The target was an RNA polymerase alpha subunit C-terminal domain-containing protein from a Planctomycetaceae bacterium.

Target sequence: MGVRSLGDLTRTSEQELLTSKNFGETSLIEIRDMLHSKGLDLGQFAHERSEPEPSFDTSNMSPDEQALLDRPIADLNLSVRARKCMVRLGISTIGELARRSQDDLLECKNFGVTSLNEVREKLGQLNLKLRGD

Starting nanobody, numbered sequentially along the chain: QVQLQESGGGLVQAGGSLRLSCAASAADISNYNMGWYRQAPGKERAAAAAATPLGTTRAADSVKGRFTISRDNAKNTVYLQMNSLKPEDTAVYYCAARWFVDDEYDYWGQGTQVTVSS

Co-folded model of the target and the binder:
Amino acid sequence: MGVRSLGDLTRTSEQELLTSKNFGETSLIEIRDMLHSKGLDLGQFAHERSEPEPSFDTSNMSPDEQALLDRPIADLNLSVRARKCMVRLGISTIGELARRSQDDLLECKNFGVTSLNEVREKLGQLNLKLRGD
Amino acid sequence: QVQLQESGGGLVQAGGSLRLSCAASAADISNYNMGWYRQAPGKERAAAAAATPLGTTRAADSVKGRFTISRDNAKNTVYLQMNSLKPEDTAVYYCAARWFVDDEYDYWGQGTQVTVSS
């Protein structure tokens, strides 16, 4: 069957083992139990044995979308209080702001619900949200 | 947080069409990149099509012109229209969601089987 290591087992599916000559359900149970004792599972990395198909870049945005996310945070015309939080968190572009959640922002000193609502309103004008909104 | 459920898979003859649906719940998908991935037997899971929140779509070269991703944010649902199906399109198809500025898809459906017979 060509399984020579514990790592091989994590990359071998149950179906592949069951199609092997001289391999039965009792052996599968023993292997599964042994893997579980080490915090592993049969075939949990089975996809790593396959040659990858060529993939396209699913992160591509249109030029207009990328330009929006690259705009400086100053374009939002935030209050001084909100802008200080942006500086503290290292947020310089609208895209960087959109990576943050409300919890990230609320941890800033002097940034509260009023500032959060301001940020949400300004992002909403661009059809954007904070993470998790 | 985002929960995804695919439907619409099945057996179809080569040259036929299917439309897959992915219903999202627990979160609004309007600011998520949505994707369809597929995994053929013995192969790695690979991207088939993706759509950004602002309407940009992409499709893998192997399916370009045959598969079209679309989204209906009001219904919180994403679709994959699959035309001119070939036996090599046989795979489990997964819906996936990624926060639009994130690098990785974190939310996945359980998958729906598509089988294309000769």
């Amino acid at each position: 069957m060509g399984v020579r290591s514990l790592g091989d087992l994590t990359r071998t599916s149950e179906q592949e083992l069951l199609t092997s000559k001289n391999f039965g359900e009792t052996s599968l149970i023993e292997i599964r139990d042994m893997l579980h004792s080490k915090g592993l599972d049969l075939g949990q990395f089975a996809h790593e044995r396959s040659e990858p198909e060529p993939s396209f870049d699913t992160s591509n945005m249109s030029p207009d979308e990328q330009a929006l996310l690259d705009r400086p945070i100053a374009d939002l015309n935030l209050s001084v209080r909100a802008r200080k939080c942006m500086v503290r968190l290292g947020i310089s572009t609208i895209g960087e702001l959109a990576r943050r959640s409300q919890d990230d922002l609320l941890e800033c000193k002097n940034f509260g619900v009023t500032s959060l609502n301001e940020v949400r309103e300004k992002l909403g004008q661009l059809n954007l949200k904070l993470r998790g909104d | 947080q985002v929960q995804l459920q695919e439907s619409g898979g099945g057996l179809v003859q080569a040259g036929g069409s299917l439309r897959l649906s992915c219903a999202a719940s627990a979160a609004d998908i309007s600011n998520y990149n949505m994707g369809w991935y597929r995994q053929a037997p013995g192969k790695e899971r690979a991207a088939a099509a993706a759509a950004t929140p602002l309407g940009t779509t992409r499709a893998a070269d192997s399916v370009k012109g045959r598969f079209t991703i679309s989204r209906d944010n009001a219904k919180n649902t994403v679709y994959l229209q699959m035309n001119s199906l070939k036996p090599e399109d046989t795979a489990v198809y997964y819906c996936a969601a990624r926060w639009f500025v994130d690098d990785e898809y974190d939310y996945w459906g359980q998958g729906t089987q598509v089988t294309v017979s000769s």

All structures and binding effects were computed, and none was measured experimentally.

## Candidate 1

With S30->T in CDR1 and W99->Q and V101->R in CDR3, the binder was predicted to bind more tightly. The starting design had no reliable pose. Now T30 lay against target L128 and K129, and Q99 hydrogen-bonded to target R131. R101 rested on target L69, hydrogen-bonded to Q66 and formed a salt bridge with D70. No swap could be credited alone, and all three entered the current lead.

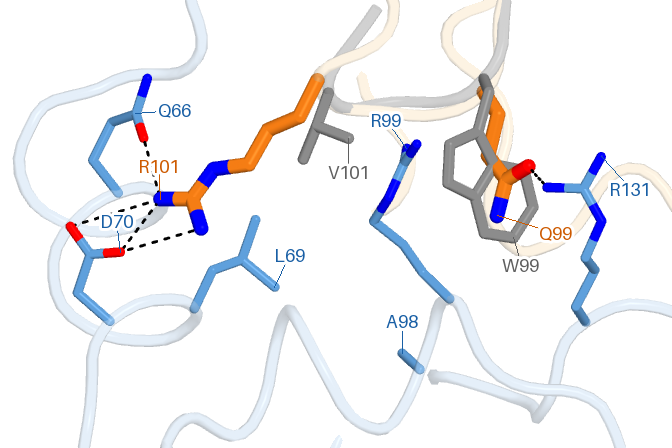
V101->R and W99->Q near target Q66, L69, D70 and R131, with the old binder overlaid on the new pose (old side chains gray, new orange, target blue). Only one of the repeated predictions is pictured each time, with dashes for its possible hydrogen bonds; only those that persist from model to model count as bonds in the text.

## Candidate 2

For L54->Q in CDR2, the predicted outcome was a large loss of affinity. Leucine had touched target M61, E65 and L128, whereas the variant could not be placed with confidence. A polar amide probably suited this largely hydrophobic patch poorly.

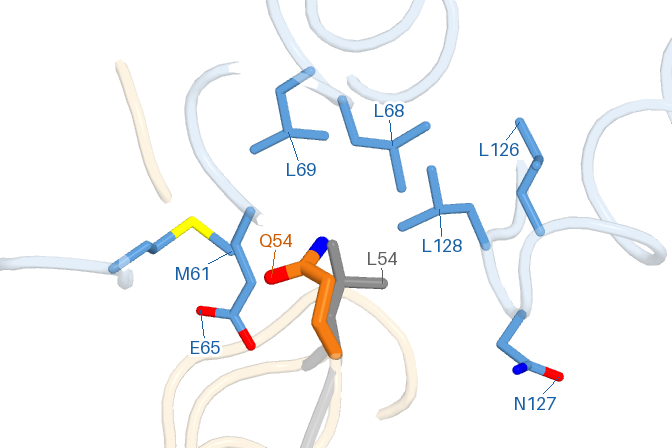
L54->Q overlaid on the earlier pose, near target M61, E65 and L128.

## Candidate 3

According to the model, D102->R in CDR3 greatly decreased binding. The aspartate had formed a salt bridge with target R99. Reversing its charge plausibly replaced attraction with repulsion, and no dependable pose remained.

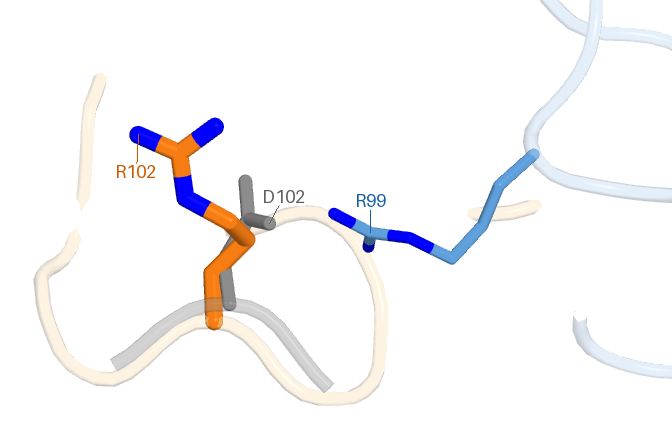
D102->R overlaid on the earlier pose, beside target R99.

## Candidate 4

P53->F in CDR2 was computed to stabilize binding. Proline had only grazed target M61, but phenylalanine reached M61, E65, L69 and L128, apparently filling a nonpolar hollow. Binder Y37 and R98 also gained contacts with target T58 and S59, respectively. The swap was kept.

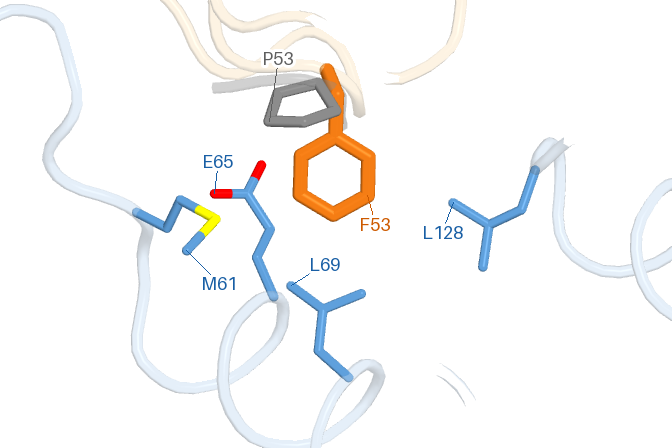
P53->F among target M61, E65, L69 and L128.

## Candidate 5

Following R58->E in CDR2 and R101->K and Y105->R in CDR3, the target was expected to be bound worse than by the current lead. E58 still touched target F56 but lacked arginine's contacts with N60 and the D57 backbone. K101 preserved the salt bridge to target D70, while R105 lost tyrosine's packing and hydrogen bonds with target T58. The pose also shifted, making the loss hard to assign.

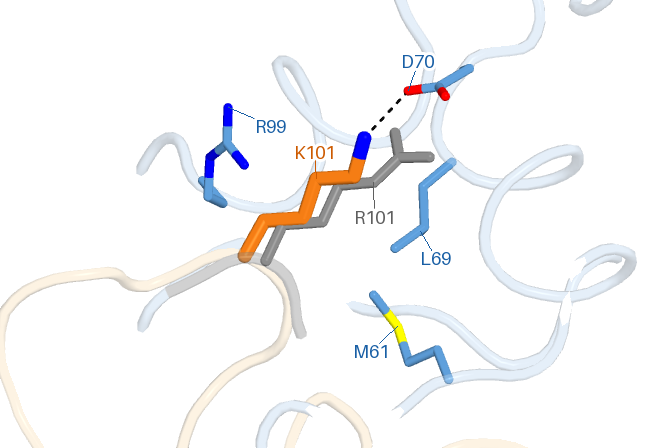
R101->K near target M61, L69 and D70, with the old binder overlaid on the new pose.

## Candidate 6

The model suggested that Y107->D in CDR3 may well bind more tightly, and it became the current lead. Neither residue touched the target persistently, and binder T52 lost its contact with target M61, so the contacts did not explain the gain.

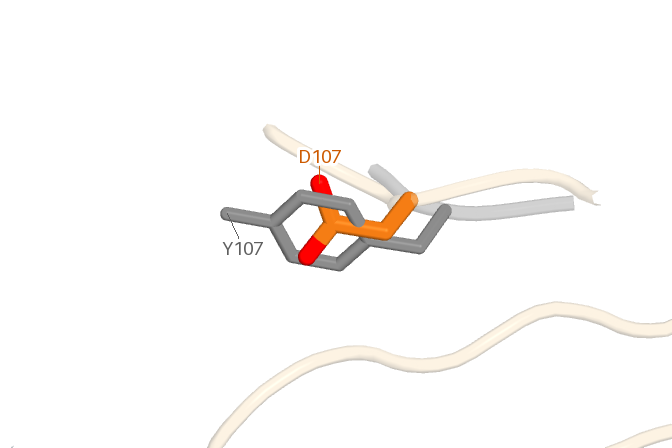
Y107->D, with no target residue close enough to draw.

## Candidate 7

With L54->F, the modelled binder appeared to bind far less tightly. Both side chains lay against target E65 and L68, leaving no obvious cause. Together with the glutamine result, this suggested that the site needed leucine's shape as well as its hydrophobicity.

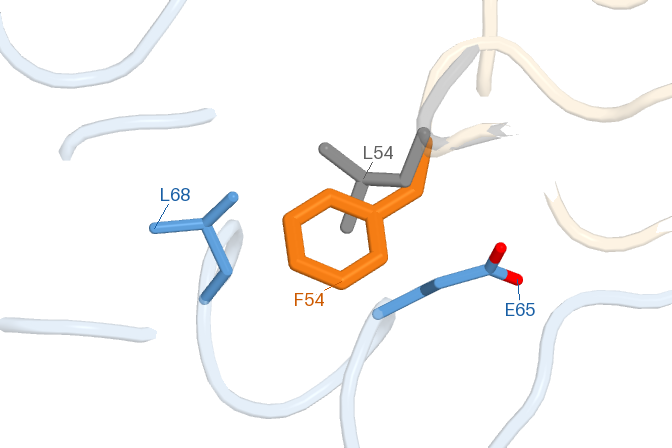
L54->F beside target E65 and L68, with the old binder overlaid on the new pose.

## Candidate 8

For A50->Y and R58->H in CDR2 with R98->Q in CDR3, a large loss of affinity was predicted. Y50 kept alanine's contact with target T58, added F56 and hydrogen-bonded to the D57 and N60 backbone. H58 hardly reached target F56, and Q98 still touched S59. However, binder F100 lost target M61 and L128, so the added bulk may have compromised hydrophobic packing elsewhere.

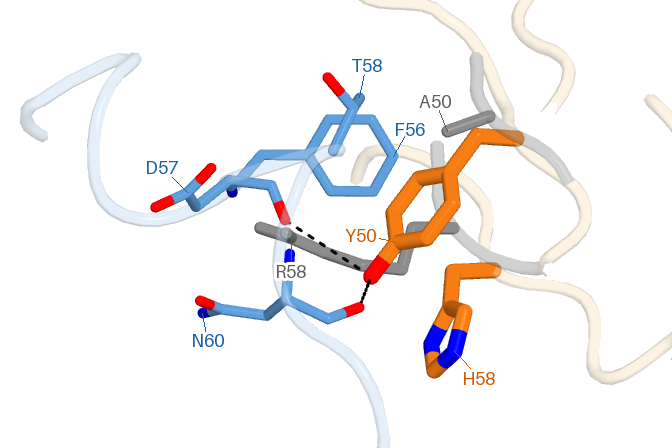
A50->Y and R58->H near target F56, D57, T58 and N60.

## Candidate 9

In the model, N31->P and N33->Q in CDR1, combined with D102->S, sharply decreased binding and left no reliable pose. N31 had hydrogen-bonded to the backbone of target A98 and K129, and N33 to that of S59. D102 had paired with target R99 and R131. Proline cannot donate hydrogen bonds, glutamine has a longer reach and serine has no charge, so any of them could have contributed.

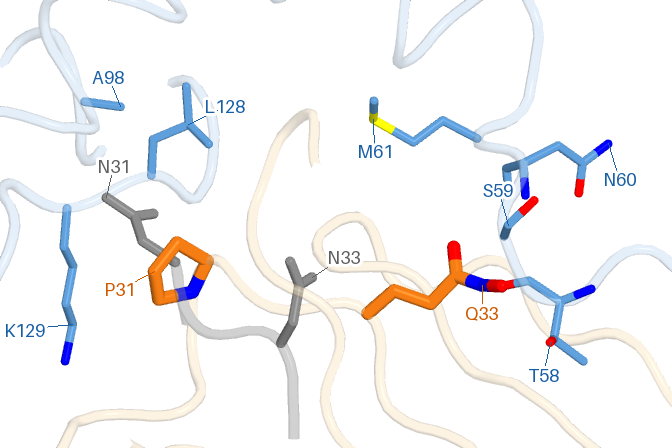
N31->P and N33->Q near target S59, A98 and K129.

## Candidate 10

N33->L was computed to destabilize binding. Leucine still touched target S59 but could not hydrogen-bond to its backbone, suggesting that the amide mattered. Other contacts rearranged too: binder R38 gained a salt bridge to target E53, while binder T56 lost its hydrogen bond to target E65.

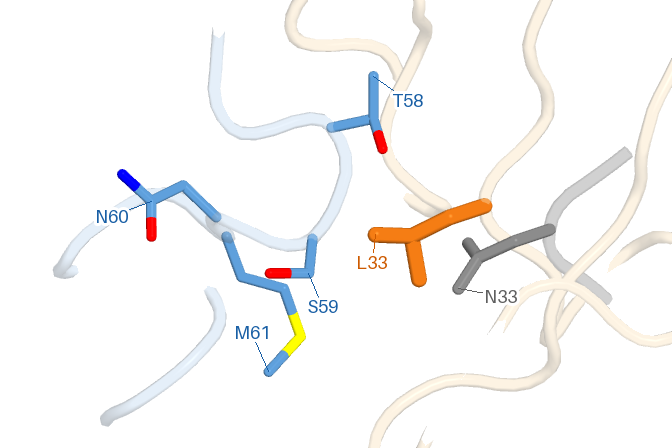
N33->L near target T58, S59, N60 and M61.

## Candidate 11

Following F53->E, the target was expected to be bound far worse. The ring had nestled among target M61, E65, L68, L69 and L128. Burying a carboxylate there, beside an acidic residue, was probably costly, and no trustworthy pose emerged.

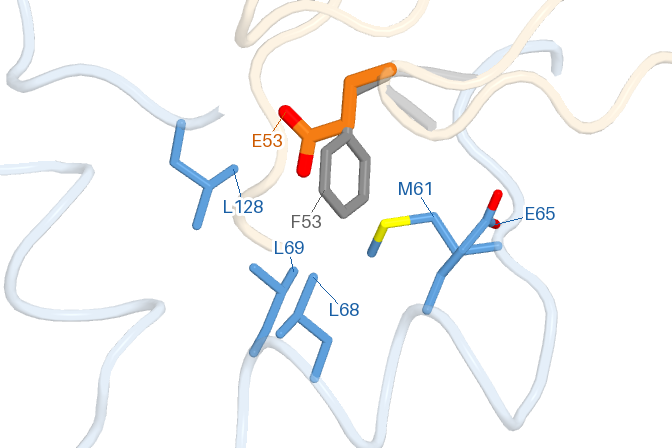
F53->E overlaid on the earlier pose, among target M61, E65, L68, L69 and L128.

## Candidate 12

The variant carrying F53->M and D102->W was predicted to bind far less tightly than the current lead. Methionine retained only target M61 and L69 from the ring's contacts. Tryptophan lay against target R99 and R131 but could not form salt bridges. Binder F100 also lost target A98, R99 and L128, so both packing and charge pairing seemed to suffer.

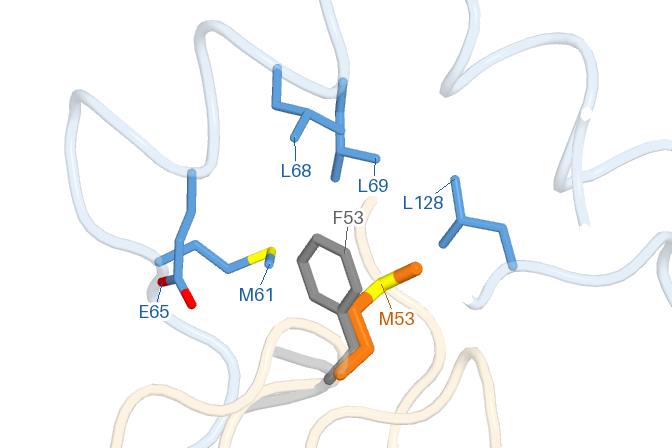
F53->M among target M61, E65, L68, L69 and L128.

## Candidate 13

With R58->Q and Y105->G, the modelled binder appeared to bind more tightly, and both swaps were carried forward. Q58 touched target F56 as arginine had, and position 105 had no lasting target contact before or after. Binder A50, T52 and R98 gained contacts with target F56, M61 and T58, respectively. Binder L54 lost target L68, and D102 lost its salt bridge to target R99. The gain may have been indirect, and neither swap was isolated.

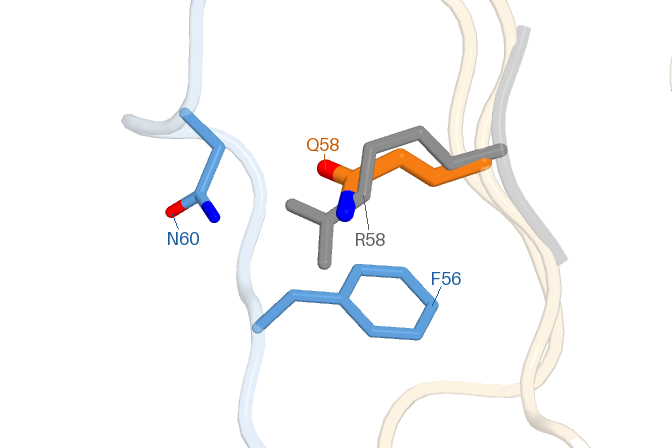
R58->Q near target F56 and N60, with the old binder overlaid on the new pose.

## Candidate 14

For T30->S, T52->G in CDR2 and R101->A, the predicted outcome was a large loss of affinity. S30 kept target K129 but lost L128. G52 gave up packing on target M61 and a hydrogen bond to E65. A101 made a backbone hydrogen bond to target R99 but surrendered Q66, L69 and D70. Each truncation removed contacts, and their costs could not be separated.

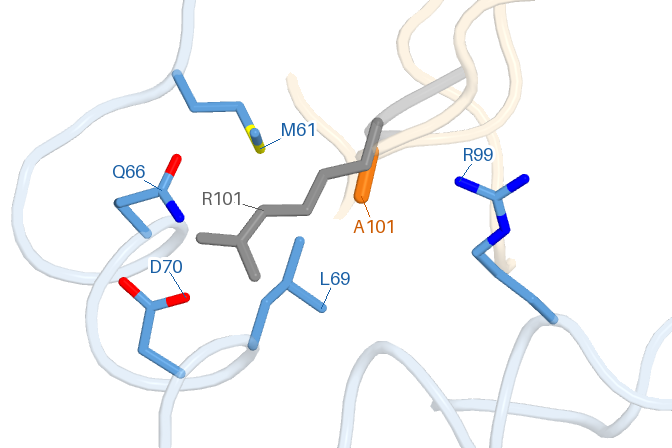
R101->A near target Q66, L69, D70 and R99.

## Candidate 15

According to the model, Q58->M left binding about the same. Methionine kept the contact with target F56 and added N60, suggesting that the amide was dispensable here. The current lead retained glutamine.

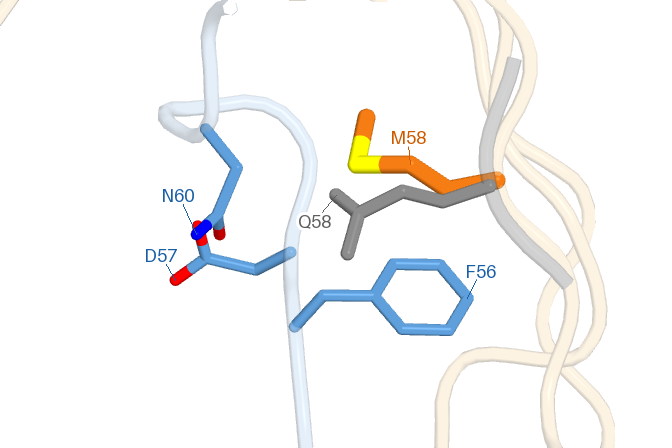
Q58->M near target F56, D57 and N60.

## Candidate 16

N31->F, F53->W and R101->Y were together computed to be strongly destabilizing, with no credible pose. Phenylalanine lacked the amide that had bonded to the target A98 and K129 backbone, and tyrosine lacked the charge that had paired with target D70. Tryptophan may also have overfilled the hollow at binder position 53.

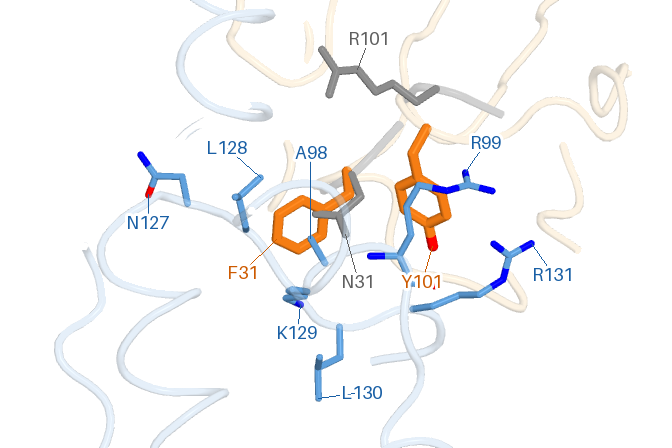
R101->Y and N31->F overlaid on the earlier pose, near target A98, R99, K129 and R131.

## Candidate 17

Following D28->L in CDR1, the target was expected to be bound worse. Leucine touched target K129 and D133 but forfeited the salt bridge to K129. The charge pair was apparently worth more than the extra packing.

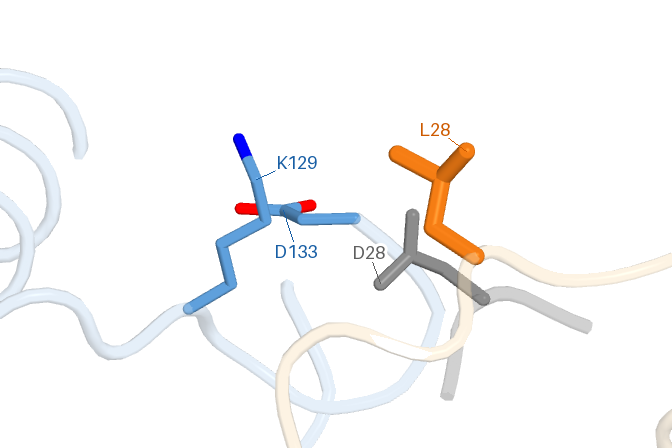
D28->L beside target K129 and D133.

## Candidate 18

The model suggested that A50->S with R101->S may well bind far less tightly. S50 still touched target F56. S101 lost arginine's bonds to target Q66 and D70 and only brushed M61, L69 and R99, making it the likelier cause. Binder F53 and F100 also lost target L68 and R99, respectively.

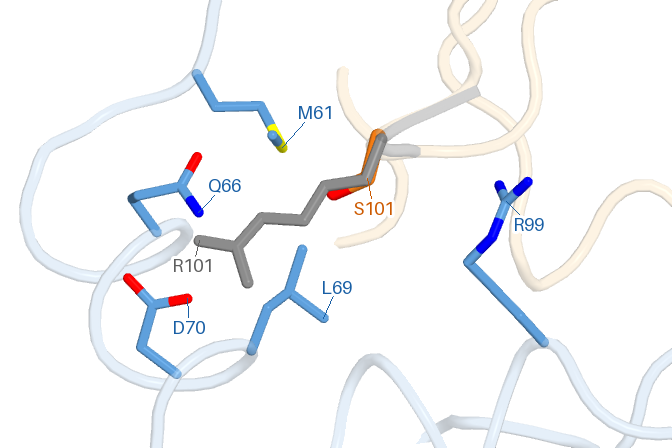
R101->S near target Q66, L69, D70 and R99.

## Final design and target preferences

Candidate 13 was the best overall, with a confidently modelled interface and far better predicted binding than the start. It carried S30->T, P53->F, R58->Q, W99->Q, V101->R, Y105->G and Y107->D.

Final sequence: QVQLQESGGGLVQAGGSLRLSCAASAADITNYNMGWYRQAPGKERAAAAAATFLGTTQAADSVKGRFTISRDNAKNTVYLQMNSLKPEDTAVYYCAARQFRDDEGDDWGQGTQVTVSS

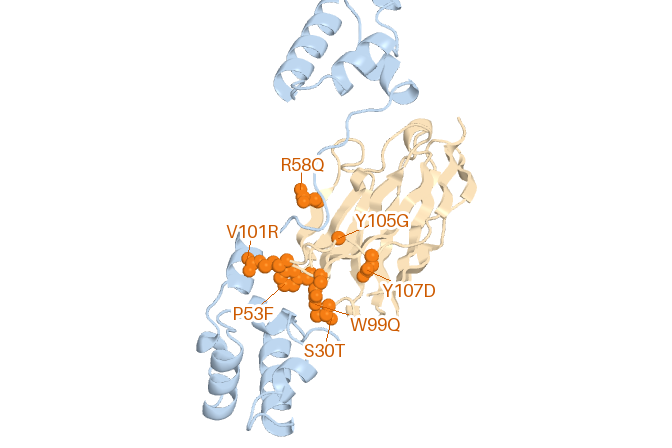
The final complex, with the target pale blue, the binder pale orange and side chains that differ from the start as orange spheres.

The predictions favored a hydrophobic center, with binder F53 and F100 sharing target M61, L69 and L128. Phenylalanine was preferred to proline or glutamate at binder position 53, and leucine to glutamine or phenylalanine at 54.

Around this center, they favored complementary charges: binder D28 opposite target K129, and a long, basic R101 reaching target Q66 and D70, although position 101 was never varied alone. Aspartate was favored at binder position 102, even though its salt bridges did not persist in the final model.

Small polar side chains supplied hydrogen bonds, from binder N31 and N33 to the target backbone and from T52 and T56 to target E65. Binder Q99 bonded to target R131, while Y37, R98 and D106 engaged target T58. Binder position 58, beside target F56, accepted glutamine or methionine about equally.

The predictions argued against burying charge in the hydrophobic center, removing peripheral charge pairs or replacing the backbone-binding asparagines. Extra bulk or extra contacts did not by themselves improve predicted affinity.